The starting design was a 63-residue helical minibinder that laid its second helix across strands and loops of a tail fiber assembly protein from Erwiniaceae, with its third helix alongside.

The target sequence: MMIDFSSKPRTFTVFHFDALTKEYVGSEKVEIPPHTGLPANCCLSTPPKDKKDFIQTWDGKKWGYTEDYRGIAIFQKSSGQELVLRELGPIPDDCVTEQPTSQFVTWENGKWVEDKGKKLEALTELAEQRKVAELNHAHGLIKPLEYADQLDIATENEKVNLKALMKHIVLVSRINTADPENIEWPELTLSA

The starting binder: MHLSPETRRIIARILYELAKELIKGVDIRDKEQRRAYRRFLTLIQFYFPGEFTKEIEELMRQV

Predicted structure:
């Protein structure tokens, strides 16, 4: 909407829009100085009502609605990975708003389904990491006990713990991490 | 508004520095907070045209 260049100041209600996105940001009454036009990034047209999942946007001539899902969690179909939209517009075709049912999923036929290959790979890696960590821990504990036994100065408690650690190392070393969901992890109990 | 050029620049800097602090508290998931913050930046541009223009646009891109 245009205003003419008046020789007298005039008061208008202006409706501000964002310089970048053109989205409606609010209104105010302003005095327009004599011999000037309307300042940038505002108009004289009242925007339509607020509408869920939309924002009012100015196209240079009239208000319209643009889809607005900014800040809402959405999820990639291929992986279930969470994304947050930062731009106006519809939800991308490769994303959905339904939260994944588990960690290892893909979107198929309108629902989340388990990706068994990805799950196996991840669980195998976790099992391997645990195996390495348990062996490193046990090896760190066993060395002083071995020395005490070799020097014939080990206490009875130290002899018991030495045997428990030796057994634990052997059992953990034999673990096959290729079937990570069926591993029976040995328990290690040491006496104070 | 009939501020001296020096006073105008001082006030615009204050408003820009406040904008940099306020953005830290804006919840981008809250539509009303985003609208309020963008309105604040838009009013700076409206009343202080030509001051910190690029810097204010950069803040607008973050919310």
């Amino acid at each position: 909407m245009m205003i003419d260049f008046s020789s007298k100041p005039r008061t208008f209600t202006v409706f501000h829009f964002d310089a970048l996105t053109k989205e409606y940001v609010g209104s105010e009454k302003v005095e327009i100085p004599p011999h000037t036009g309307l300042p940038a990034n505002c108009c004289l047209s009242t925007p339509p009502k607020d509408k869920k999942d939309f924002i009012q946007t100015w196209d240079g001539k009239k208000w319209g609605y643009t889809e607005d899902y900014r800040g809402i969690a959405i999820f990639q179909k291929s992986s279930g990975q969470e994304l947050v939209l930062r731009e106006l517009g519809p939800i991308p075709d490769d994303c959905v708003t339904e939260q994944p049912t588990s960690q290892f999923v893909t979107w198929e036929n309108g629902k989340w389904v388990e990706d068994k290959g990805k799950k196996l790979e991840a669980l195998t890696e976790l099992a391997e990491q645990r195996k390495v960590a348990e062996l490193n821990h046990a090896h760190g504990l066993i060395k002083p006990l071995e020395y005490a036994d070799q020097l014939d100065i080990a206490t009875e408690n130290e002899k018991v713990n030495l045997k428990a650690l030796m057994k634990h190392i052997v059992l953990v070393s034999r673990i096959n991490t290729a079937d990570p969901e069926n591993i029976e992890w040995p328990e290690l109990t040491l006496s104070a | 508004m009939h501020l001296s050029p020096e006073t105008r620049r001082i006030i615009a800097r204050i408003l820009y520095e406040l904008a940099k602090e306020l953005i830290k508290g804006v919840d981008i998931r809250d539509k009303e907070q985003r609208r309020a913050y963008r309105r604040f930046l838009t009013l700076i541009q409206f009343y202080f045209p030509g001051e910190f223009t690029k810097e204010i646009e950069e803040l607008m891109r973050q919310v």

The early part of helix 2 presented basic side chains to the target's Asp18, Glu23, Asp50 and Asp68, while the later part covered target His16, Val25 and Val30. Helix 3 rested against the target loop carrying Ala19 and Leu20. Every structure and binding outcome here came from prediction, not measurement. Each mutant was made from the parent sequence, the best design up to that point, and replaced it only if it ranked higher.

The first mutant had alanine in place of Tyr47, and modelled binding moved sharply downward. This helix 2 tyrosine had lain against target Glu28 and hydrogen-bonded to it. Alanine has neither ring nor hydroxyl, and their loss may be why the binder could no longer be placed with confidence.

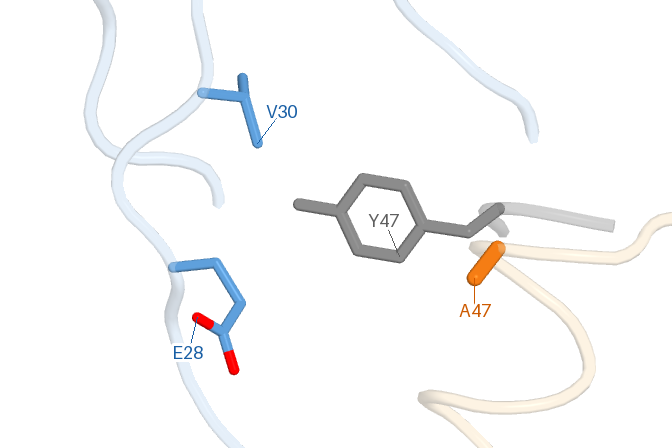
Alanine (orange) in place of Tyr47 (gray), with target Glu28 and Val30 in blue. The close-ups each come from a single predicted structure, whose polar contacts are dashed; the discussion ignores those that don't recur across predictions.

With aspartate in place of Arg35, also on helix 2, predicted affinity fell steeply. The arginine had formed a salt bridge with target Asp50, whereas the mutant had no reliable pose. Reversing the charge presumably turned an attraction into a repulsion.

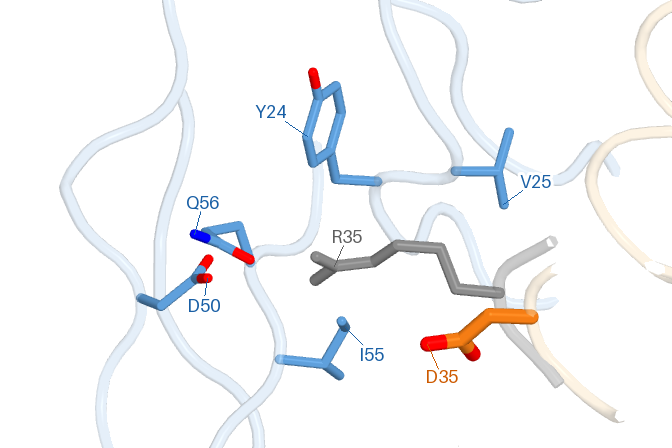
Aspartate in place of Arg35, near target Val25, Asp50 and Gln56.

For tyrosine in place of Arg38, the takeaway was a large loss of predicted binding. From the middle of helix 2, Arg38 had paired with both Asp18 and Glu23 of the target, despite the nearby positive charge of target Arg70. A neutral ring cannot replace those salt bridges, and no convincing complex emerged.

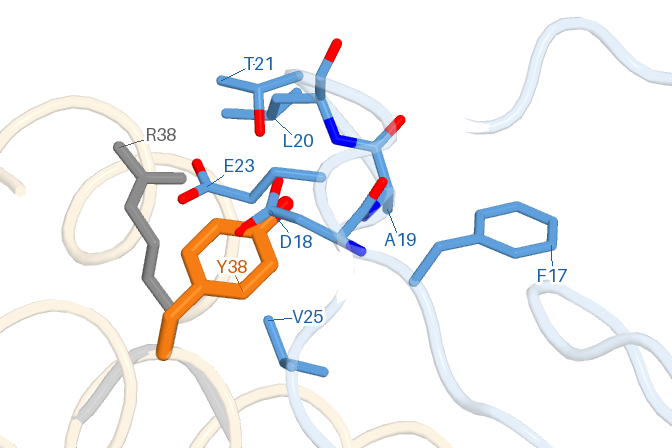
Tyrosine in place of Arg38, overlaid on the parent's pose beside target Asp18 and Glu23.

Isoleucine in place of Lys31 sent computed binding far below that of the parent sequence. The lysine, early in helix 2, had hydrogen-bonded to the backbone of target Phe54. The mutant's placement was uncertain, but a branched hydrocarbon side chain has no way to make that bond.

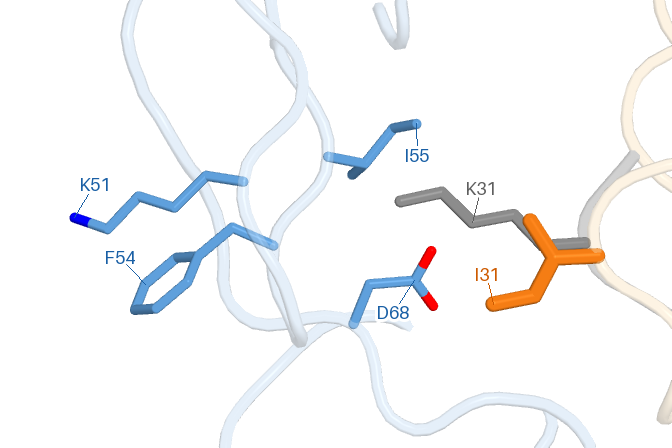
Isoleucine in place of Lys31, with target Phe54, Ile55 and Asp68.

Predicted affinity for the mutant with methionine in place of Arg38 dropped heavily, and its pose was unresolved. Methionine keeps much of arginine's length and flexibility, so this pointed to the charge facing target Asp18 and Glu23 as the likely requirement.

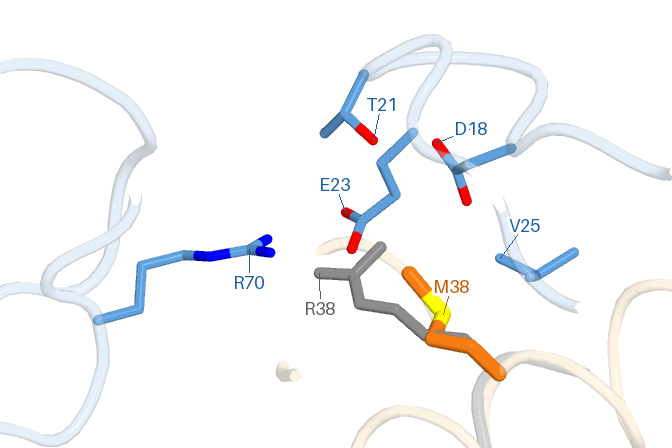
Methionine in place of Arg38, among target Asp18, Glu23 and Arg70.

Leucine in place of Gln45 brought an improvement in predicted binding, and this mutant became the parent sequence. Both side chains, on helix 2, only grazed target Ala19, so the contacts did not explain the gain. Leucine may have steadied the helix, though that is conjecture.

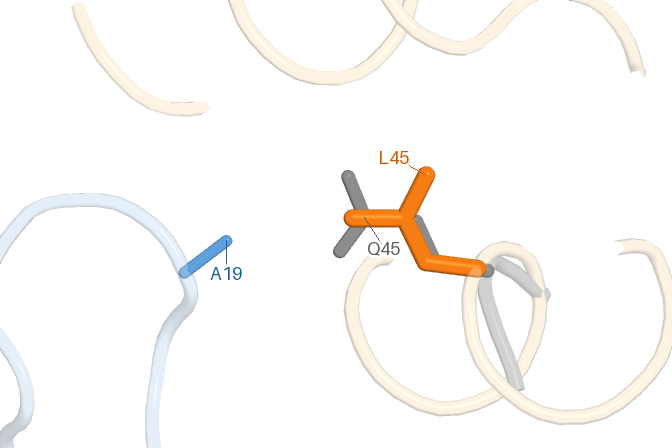
Leucine in place of Gln45, next to target Ala19.

With tryptophan in place of Met60, on helix 3, modelled binding moved a long way down. Methionine had fitted against target Asp18, Ala19 and Leu20. The mutant gave no trustworthy pose, perhaps because a bulky, rigid indole could not follow that loop as a flexible chain did.

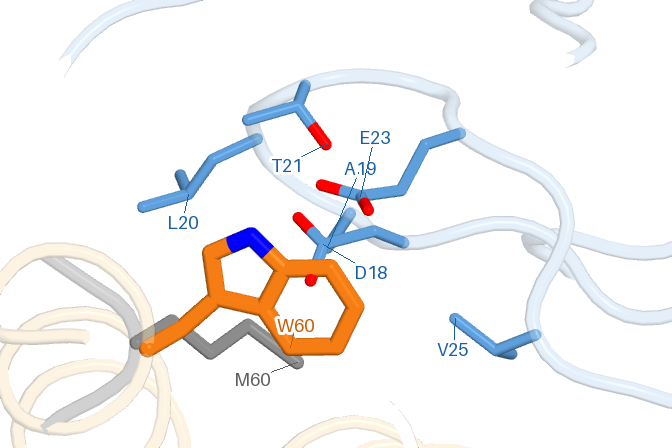
Tryptophan in place of Met60, superimposed on the parent's pose by target Asp18, Ala19 and Leu20.

Tyrosine in place of Arg38 was then tried in the binder carrying Leu45, and predicted affinity went down sharply. The arginine had still bridged target Asp18 and Glu23 in this parent sequence, and without it the complex was again ill defined. The leucine evidently could not compensate.

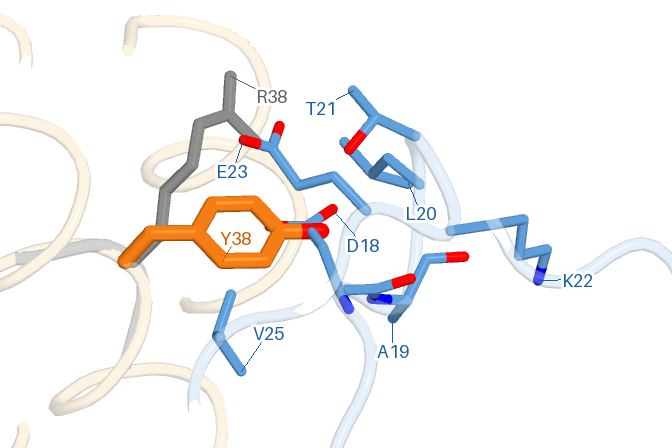
Tyrosine in place of Arg38, laid onto the parent's pose near target Asp18, Glu23 and Val25.

The verdict on isoleucine in place of Arg29 was a severe deterioration in expected binding. In this parent sequence, the arginine reached from the loop before helix 2 to touch target Gly71 and Val84 and form a salt bridge with Glu82. The mutant could not be positioned reliably, suggesting that hydrophobic bulk was no substitute for reach and charge.

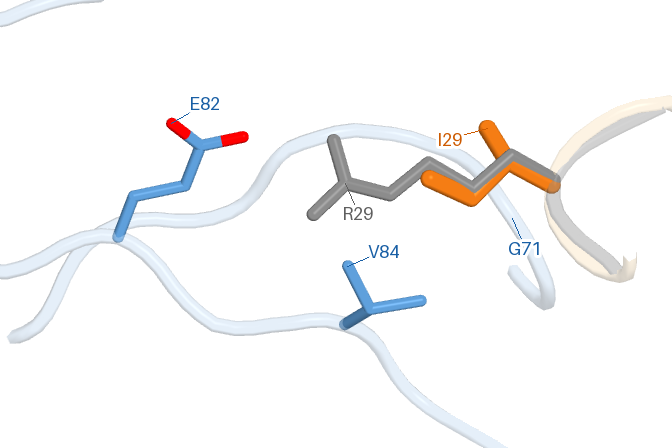
Isoleucine in place of Arg29, overlaid on the parent's pose with target Gly71, Glu82 and Val84.

Asparagine in place of Lys31 moved computed binding steeply downward. In the current parent sequence the lysine hydrogen-bonded to the backbone of target Asp68, while asparagine merely brushed target Arg70. Taken with the isoleucine result, this suggested that the position needed length as well as a donor group, and possibly the charge too.

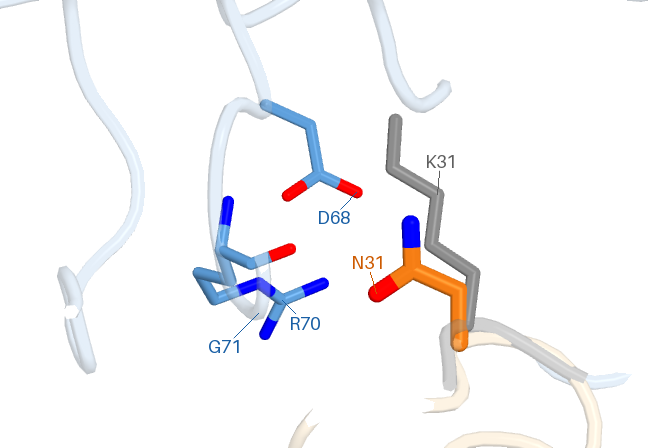
Asparagine in place of Lys31, near target Asp68, Arg70 and Gly71.

With phenylalanine in place of Met60, predicted affinity went down, though less drastically than with tryptophan. The ring still met target Asp18, Ala19 and Leu20, but the binder's Glu57 lost its contact with Leu20. Both aromatics probably fitted this spot less well than methionine, with the larger costing more.

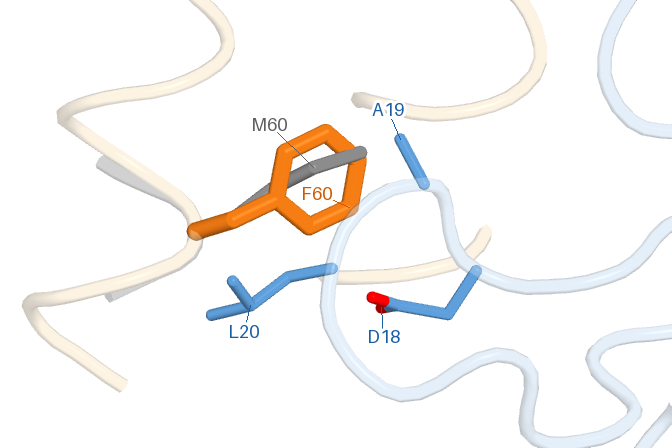
Phenylalanine in place of Met60, beside target Asp18, Ala19 and Leu20.

For phenylalanine in place of Glu57, on helix 3, the upshot was that predicted binding held about steady. Glutamate had leaned on target Leu20, and the ring touched both Leu20 and Ala19. The added hydrophobic contact brought no clear benefit, and the mutation was not kept.

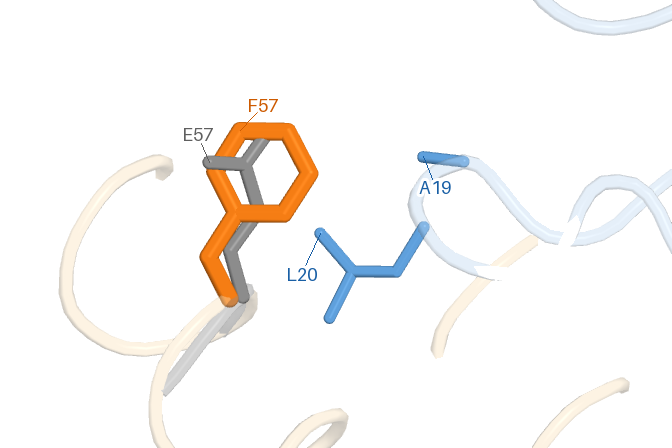
Phenylalanine in place of Glu57, with target Ala19 and Leu20.

Phenylalanine in place of Arg39, on helix 2, moved modelled binding upward. The arginine had lain over target Val25 and Gly26 and hydrogen-bonded to the backbone of Ser27. Phenylalanine gave up that bond, kept the other contacts and reached target His16, plausibly because a flat ring suits the strand surface left open by a glycine. Nearby, binder Arg35 settled against target Val25, and salt bridges seen in the starting design returned, from Arg35 to target Asp50 and from binder Arg34 to target Asp68. Better seating of the helix may therefore have contributed. The mutation joined Leu45 in the parent sequence.

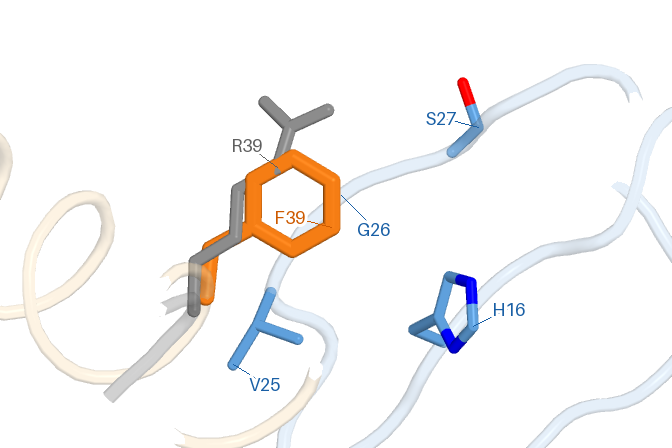
Phenylalanine in place of Arg39, with target His16, Val25, Gly26 and Ser27.

Predicted affinity with threonine in place of Tyr47 was far lower. The tyrosine's packing and hydrogen bond with target Glu28 disappeared, and threonine made no consistent contact. As with alanine, the side chain seemed too short to span the gap, even with a hydroxyl.

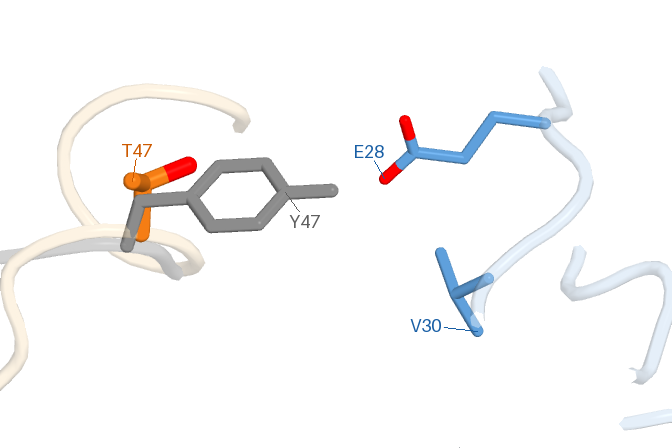
Threonine in place of Tyr47, near target Glu28 and Val30.

Glutamine in place of Ile28, in the loop before helix 2, left expected binding roughly unchanged. Isoleucine had only skimmed target Gly71 and Arg86, and glutamine skimmed Gly71 alone. Binder Lys31 took over from Arg34 in pairing with target Asp68, while binder Arg29 lost contact with target Gly71. These shifts may have offset one another, and the parent sequence stood.

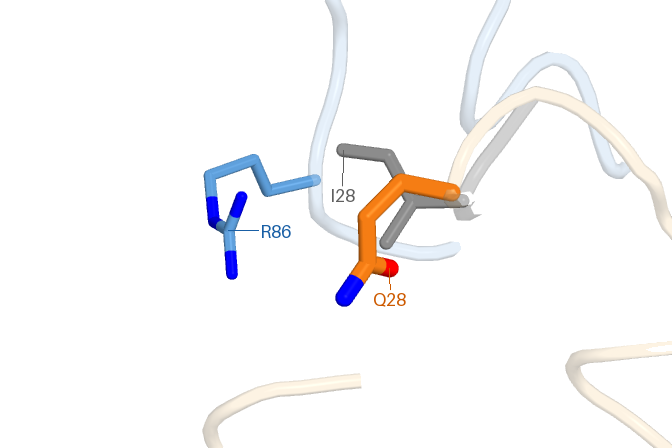
Glutamine in place of Ile28, with target Arg86.

The best design overall carried leucine in place of Gln45 and phenylalanine in place of Arg39. Its interface was modelled with confidence, and its predicted binding was far better than the starting design's.

Its sequence: MHLSPETRRIIARILYELAKELIKGVDIRDKEQRRAYRFFLTLILFYFPGEFTKEIEELMRQV

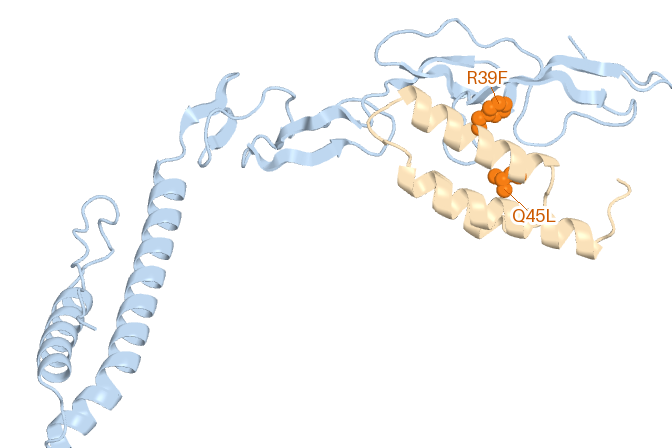
The final complex, with the target in pale blue, the binder in pale orange and its Phe39 and Leu45 side chains as orange spheres.

Against this target, the predictions favored a helix with a basic stretch followed by a more hydrophobic one. The basic stretch called for long, positive side chains: Arg38 for target Asp18 and Glu23, Arg35 for target Asp50, and Lys31 for the target backbone, supported by Arg29 in the preceding loop. Farther along, they favored Phe39 over target His16, Val25 and Gly26, Tyr47 reaching target Glu28, and leucine at peripheral position 45. On helix 3, flexible Met60 suited the target loop from Asp18 to Leu20. Binder Arg34, Thr42, Leu43 and Phe46 also lined the interface but went untested, while positions 28 and 57 each tolerated the one mutation tried. The changes to avoid, by these predictions, were removing the positive side chains at 29, 31, 35 or 38, shortening Tyr47, and putting an aromatic ring at 60.